Designing a minibinder against a Cytophagales response regulator

The target was a response regulator from Cytophagales, or possibly one domain of it. Its sequence was: MDKKSVLVVDDERDICMILSAMLEKKGFDVSVAYSHETAEKIIDEIKNKSIAFIDINLPDGDGYSLATRLKKKSNDAIVYLISARETPEDSDLKQSMADGFISKPFSKKEIFEAINNEEL

The site was a largely hydrophobic helix face and a neighbouring loop, bordered by charged residues. The starting binder, a helical protein of 67 residues, was: NEFAERLVRLGEILVNFFRDDPEERARLREGRRALLRILVADGGGLSPERVRAYRRRLERIFQEALQ

Every structure and binding effect described here was computed, not measured.

The binder's first helix laid Ile13, Leu14, Phe17 and Phe18 against the target helix bearing Ile15, Ile18, Leu19 and Met22. Binder Phe17 also reached the target's Phe106, Ser107 and Lys108. Each trial applied substitutions to the incumbent, the best design so far, and only a variant predicted to bind better replaced it.

In trial 1 the binder was changed by Leu14→Tyr + Gly31→Ala, and predicted binding was impaired. Tyr14 rested on target Ile18 just as leucine had, while position 31, in the second helix, had no steady target contact either way. Binder Arg19 lost its hydrogen bond to the backbone of target Pro105, which may have contributed.

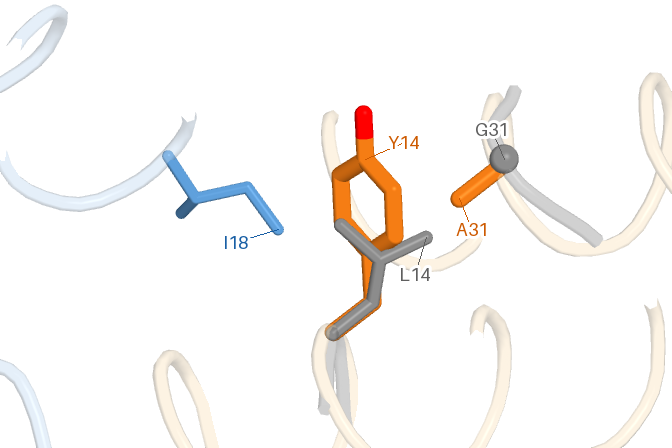
Leu14→Tyr + Gly31→Ala are shown with target Ile18, with old side chains in gray, new ones in orange and target residues in blue. In every panel, a dashed line is a polar contact in that particular model; some don't hold up in repeat predictions, and the text doesn't count them.

Trial 2 made the Leu14→Tyr + Phe18→Tyr variant, which was predicted to bind the target worse. Both original residues had touched target Ile18, and Phe18 also met Met22 and Lys108. The variant could not be placed reliably, so there were no new contacts to explain the loss.

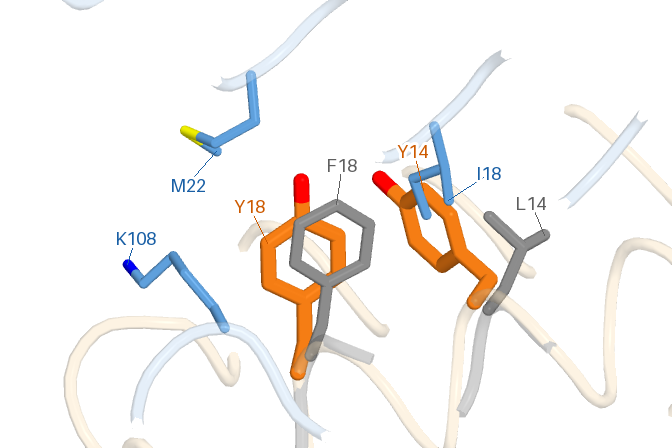
Leu14→Tyr + Phe18→Tyr are shown with target Ile18, Met22 and Lys108.

For Leu10→Ile + Arg19→Glu in trial 3, the predicted outcome against the incumbent was a large loss. Leu10 had leaned on target Asp14, and Arg19, in the loop after the first helix, had formed a salt bridge with target Glu110. The new placement was uncertain, but reversing that charge plausibly turned attraction into repulsion.

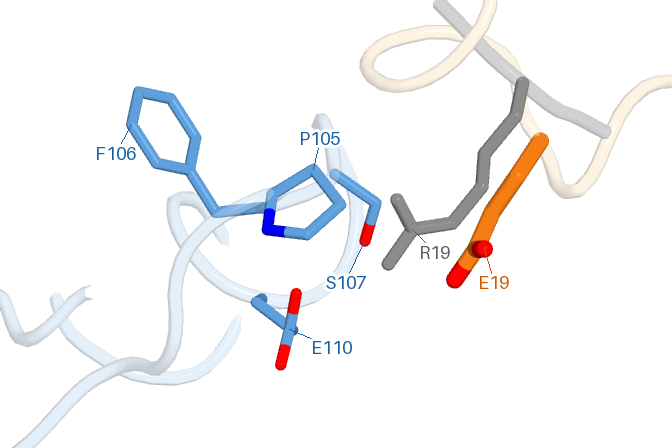
Arg19→Glu is shown with target Pro105, Phe106, Ser107 and Glu110.

The Glu24→Lys + Arg27→Tyr variant of trial 4 showed much poorer predicted binding. In the second helix, Glu24 had paired with target Lys108, while Arg27 sat near the like-charged target Lys25. No dependable pose emerged. A new lysine facing the target's lysines may have cost more than removing the arginine saved.

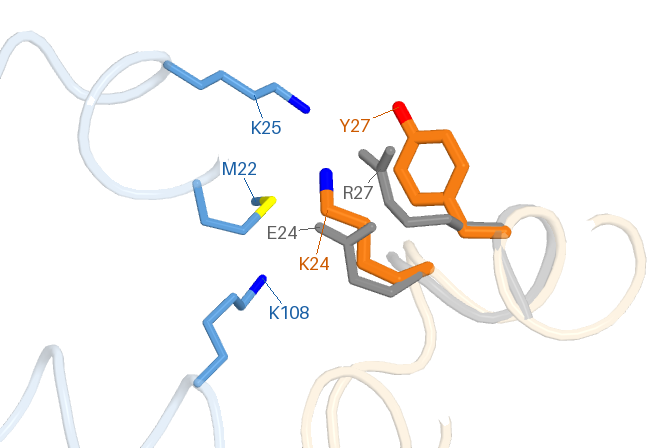
Glu24→Lys + Arg27→Tyr are shown with target Met22, Lys25 and Lys108, with the variant laid onto the earlier design's pose.

Trial 5 changed the binder by Glu12→Gln + Leu14→Tyr + Ile38→Arg, and predicted binding was enhanced. The binder shifted on the target. Positions 12 and 38 had lacked steady contacts, but Gln12 now lay against target Pro105, and Arg38, in the second helix, formed salt bridges with target Glu12 and Asp14. Tyr14 spread across target Asp14, Met17 and Ile18 and hydrogen-bonded to Asp14, a setting suited to a ring with a polar tip.

Binder Arg9 left target Glu12 for Ala84, Lys104 and Pro105, and binder Phe17 lost a backbone-to-backbone hydrogen bond with target Lys108. Since Tyr14 had also appeared in two losing variants, its value probably depended on its companions and the new pose. All three substitutions entered the incumbent.

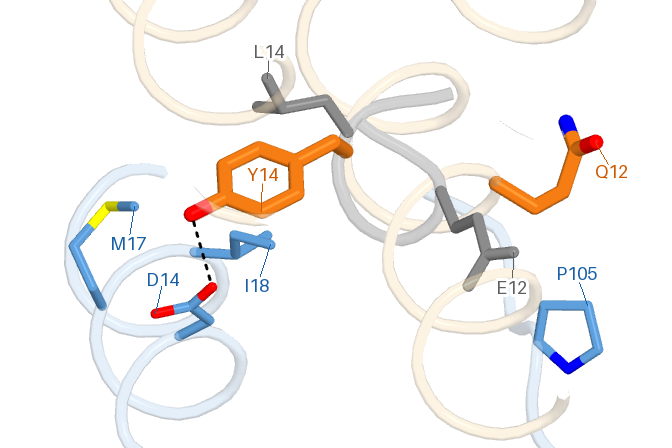
Glu12→Gln + Leu14→Tyr are shown with target Asp14, Met17, Ile18 and Pro105.

Trial 6 produced Phe18→Ser + Arg38→Glu, a variant expected to bind far worse. Phe18 had covered target Met17 and Ile18, and Arg38 had engaged target Glu12 and Asp14. The variant's position was unresolved, but serine offers little hydrophobic surface and glutamate would face two acids, so either could have hurt.

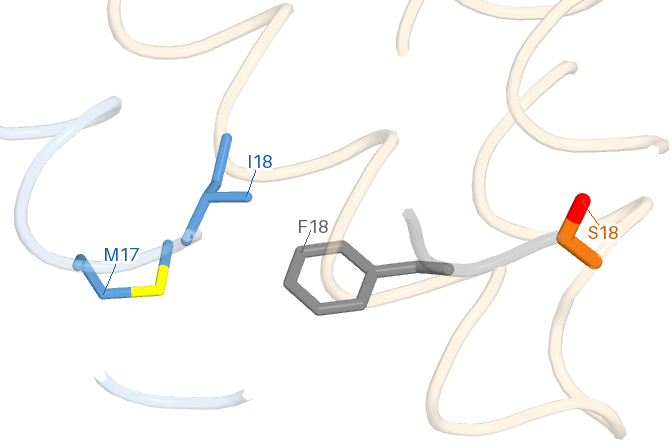
Phe18→Ser is shown with target Met17 and Ile18, with the variant laid onto the earlier design's pose.

The computed binding outcome for trial 7, Leu10→His + Arg27→Ile + Leu35→Ser, was a large loss. Leu10 had nestled against target Glu12, Asp14 and Ile15, Arg27 had touched target Met17, and Leu35 only grazed target Asp14. Making two leucines polar may have disturbed the interface or the binder's own fold, but without a credible pose the cause stayed open.

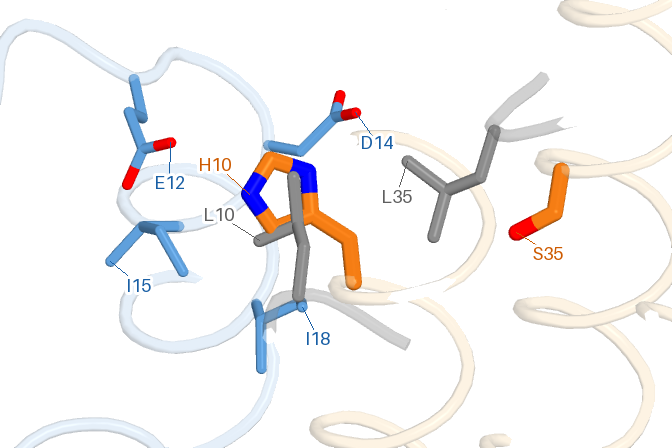
Leu10→His + Leu35→Ser are shown with target Glu12, Asp14, Ile15 and Ile18.

In trial 8, the Arg9→Tyr + Asn16→Trp variant showed poorer predicted binding. Tyr9 kept arginine's contacts with target Ala84, Lys104 and Pro105. Trp16 lay along target Pro105, Phe106 and Ser107 but lacked asparagine's hydrogen bond to the Phe106 backbone, and binder Ile13 lost touch with target Ile15. Bulk seemed a poor exchange for a well-placed amide.

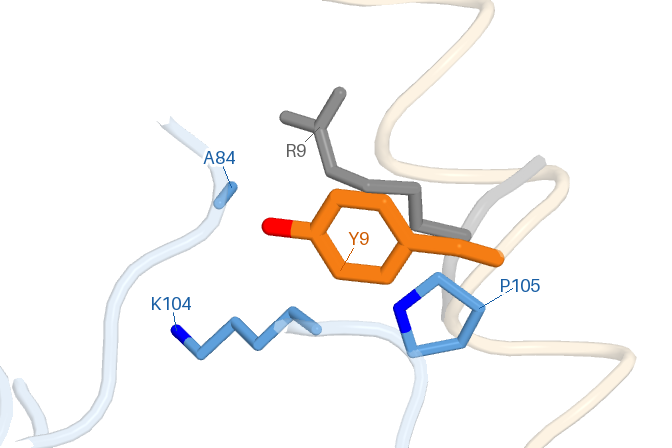
Arg9→Tyr is shown with target Ala84, Lys104 and Pro105.

Trial 9 changed the binder by Phe17→Arg + Glu24→Arg + Leu35→Ile, and severe impairment of predicted binding followed. Phe17 had sat among target Ile18, Leu19, Met22, Phe106, Ser107 and Lys108, whereas the other two residues made only glancing contacts. No trustworthy pose was found. Forcing a positive charge into that largely hydrophobic pocket, beside a lysine, was a likely cause.

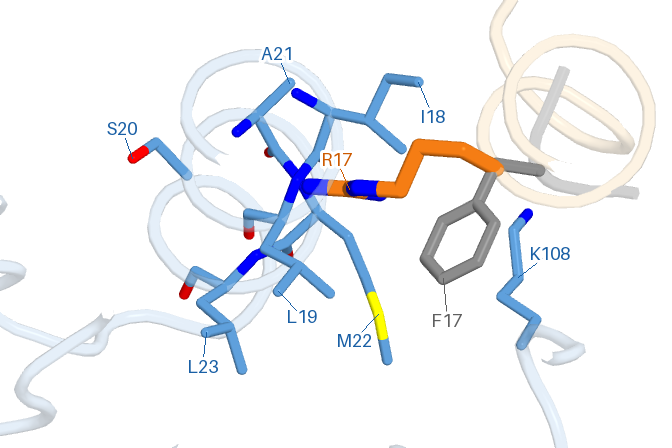
Phe17→Arg is shown with target residues including Ile18, Leu19, Met22 and Lys108, with the variant laid onto the earlier design's pose.

Trial 10 gave the Phe18→Tyr + Leu58→Ile variant, which was predicted to bind better. Tyr18 kept the contact with target Ile18 but not Met17, and position 58, in the third helix, had no steady target contact before or after. Binder Asp21 also lost a salt bridge to target Lys25, so the contacts did not explain the gain. Both substitutions were carried forward.

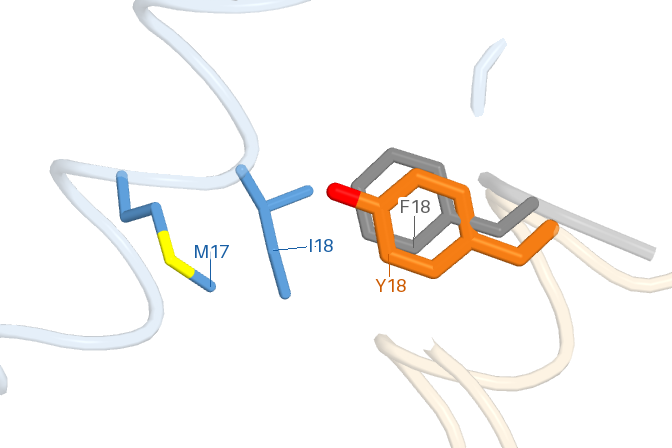
Phe18→Tyr is shown with target Met17 and Ile18.

For Glu2→Gln + Arg6→Ala in trial 11, the predicted binding outcome was a wash. Early in the first helix, Glu2 had brushed target Arg85, and Arg6 had formed salt bridges with target Asp11 and Glu12. Neither replacement held a steady contact. Those bridges apparently added little, as is common where water competes for charges, and the incumbent stayed.

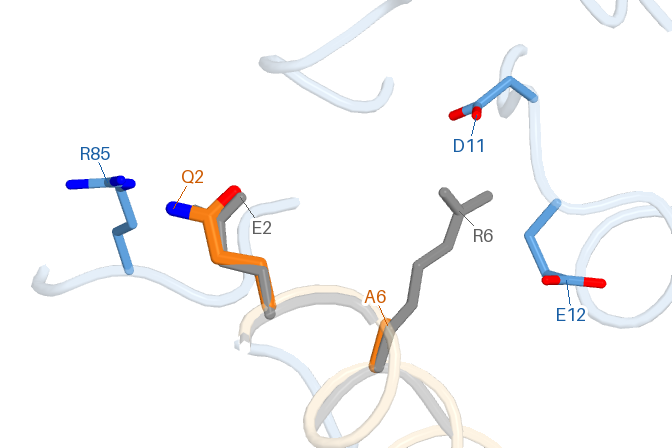
Glu2→Gln + Arg6→Ala are shown with target Asp11, Glu12 and Arg85.

The Asn1→Ser + Glu24→Gly variant of trial 12 showed better predicted binding. Position 1 made no steady target contact in either form, and Gly24 gave up the salt bridge that glutamate had made with target Lys25. That bridge was evidently dispensable, although the contacts offered no reason for an improvement. This variant became the incumbent.

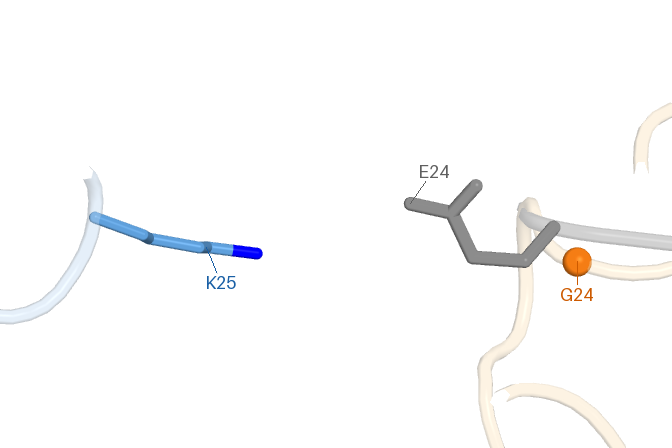
Glu24→Gly is shown with target Lys25.

In trial 13 the binder was changed by Arg6→Met + Phe17→Met + Tyr18→Leu, and predicted binding was heavily impaired. Met6 lost both salt bridges, Met17 no longer reached target Leu19 or Ser107, and Leu18 lost hold of target Ile18. New salt bridges from binder Asp21 and Arg38 did not compensate. Because removing Arg6 had been tolerated in trial 11, the two missing rings were the likelier explanation.

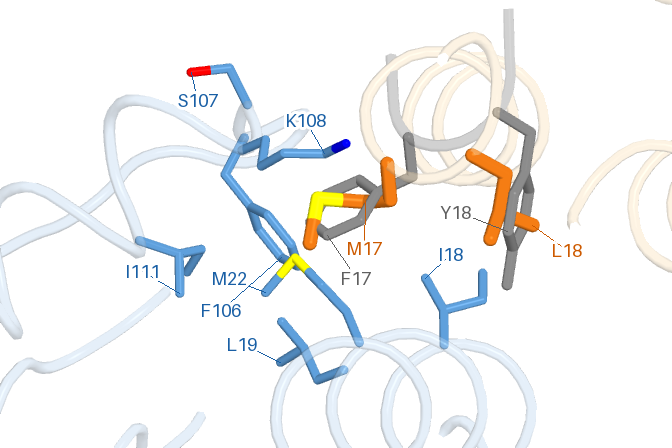
Phe17→Met + Tyr18→Leu are shown with target residues including Ile18, Leu19, Met22 and Phe106.

Trial 14 made Arg6→Lys + Tyr14→Leu, a variant modelled as binding far worse. Lys6 kept the bridge to target Asp11 but not Glu12. Leu14 touched only target Ile18, giving up Met17 and the hydrogen bond to Asp14, and binder Leu10, Asn16 and Tyr18 each lost a contact. Given the earlier tolerance at position 6, Tyr14 appeared important in this pose.

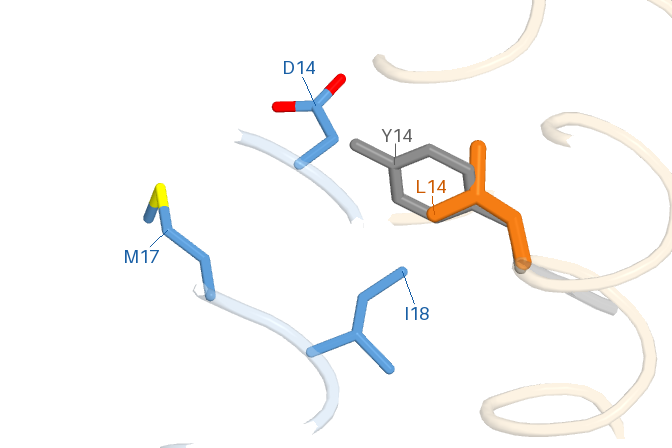
Tyr14→Leu is shown with target Asp14, Met17 and Ile18.

The predicted outcome for Glu2→Tyr + Leu10→Trp in trial 15, relative to the incumbent, was a loss. Position 2 had no steady contact either way. Trp10 kept target Asp14 and Ile15 and traded Glu12 for Ile18, while binder Tyr14 lost target Met17 and Asp14, hydrogen bond included. The large indole may have crowded its neighbour one helical turn away.

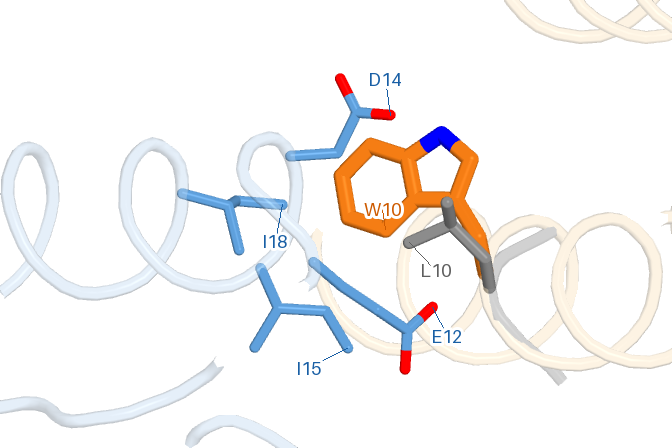
Leu10→Trp is shown with target Glu12, Asp14, Ile15 and Ile18.

Trial 16's Arg9→Glu + Phe17→Asn + Tyr18→Trp variant showed poorer predicted binding. Glu9 lost target Ala84, and Trp18 added target Met17 to its Ile18 contact. Asn17 no longer reached target Leu19, but hydrogen-bonded to the backbones of target Phe106 and Lys108. Those bonds and the larger ring next door may have partly offset the loss of phenylalanine's hydrophobic surface.

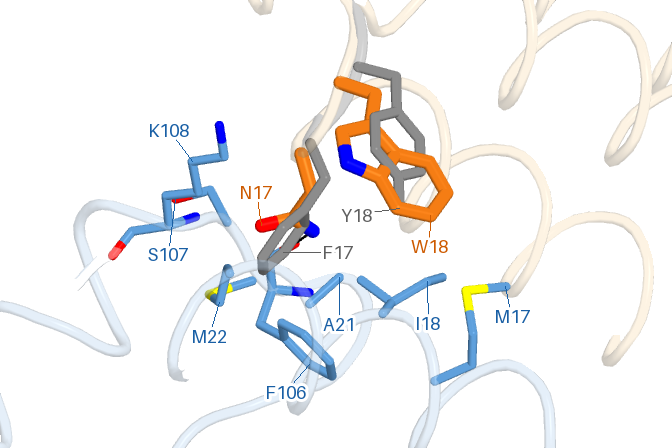
Phe17→Asn + Tyr18→Trp are shown with target residues including Met17, Ile18, Phe106 and Lys108.

Trial 17 changed the binder by Arg9→Ala + Phe17→Leu, and a steep fall in predicted binding followed. Ala9 merely grazed target Pro105, losing Ala84 and Lys104. Leu17 lost target Leu19 and Lys108, along with the hydrogen bond from its own backbone to Lys108. Both smaller side chains probably left target surface uncovered, and their effects could not be separated.

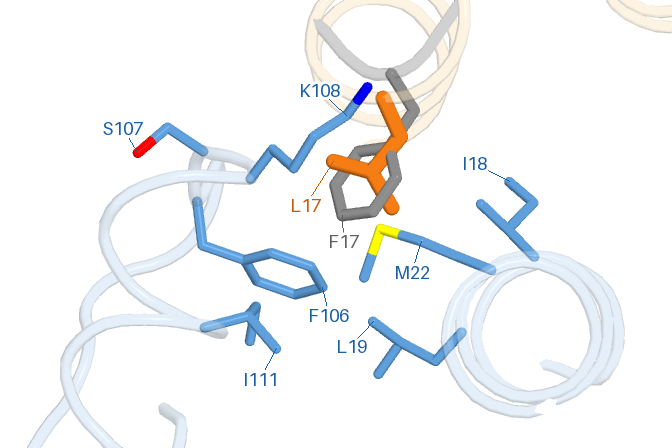
Phe17→Leu is shown with target residues including Ile18, Leu19, Phe106 and Lys108.

The overall best was the design from trial 12, carrying Asn1→Ser + Glu12→Gln + Leu14→Tyr + Phe18→Tyr + Glu24→Gly + Ile38→Arg + Leu58→Ile. It had a confidently modelled interface and was predicted to bind far better than the start. Its sequence was: SEFAERLVRLGQIYVNFYRDDPEGRARLREGRRALLRRLVADGGGLSPERVRAYRRRIERIFQEALQ

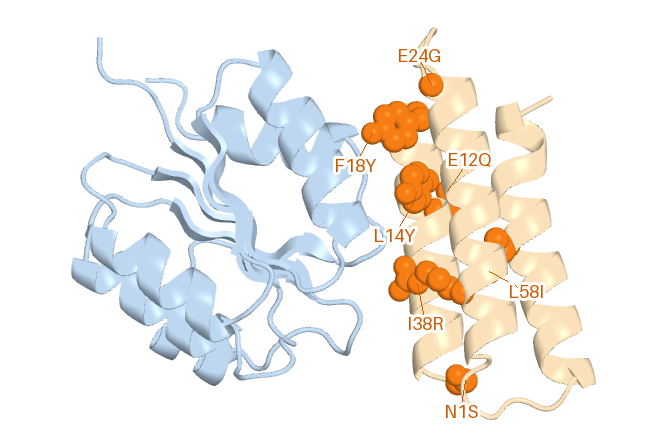
The whole final complex is shown with the target in pale blue, the binder in pale orange and side chains that differ from the start as orange spheres.

The predictions favored an interface carried by the binder's first helix, though every trial combined substitutions, so each preference remains an inference. At its centre were Phe17 in the pocket around target Leu19, Met22 and Phe106, Tyr14 hydrogen-bonding to target Asp14, and an aromatic ring at position 18 over target Ile18. Medium-sized hydrophobic residues, Leu10 and Ile13, covered target Ile15. Along the target's loop, the favored residues were a long Arg9 and a neutral Gln12 by Pro105, with Asn16 bonding to the Phe106 backbone. From the second helix, Arg38 supplied positive charge near target Glu12, while the salt bridges from positions 6 and 24 appeared optional.

The predictions argued against giving up the rings at binder positions 14, 17 and 18, or putting tryptophan at 10 or 16. They also disfavored like charges facing each other, whether an acid at 19 or 38 near the target's acids or a base at 17 or 24 near its lysines.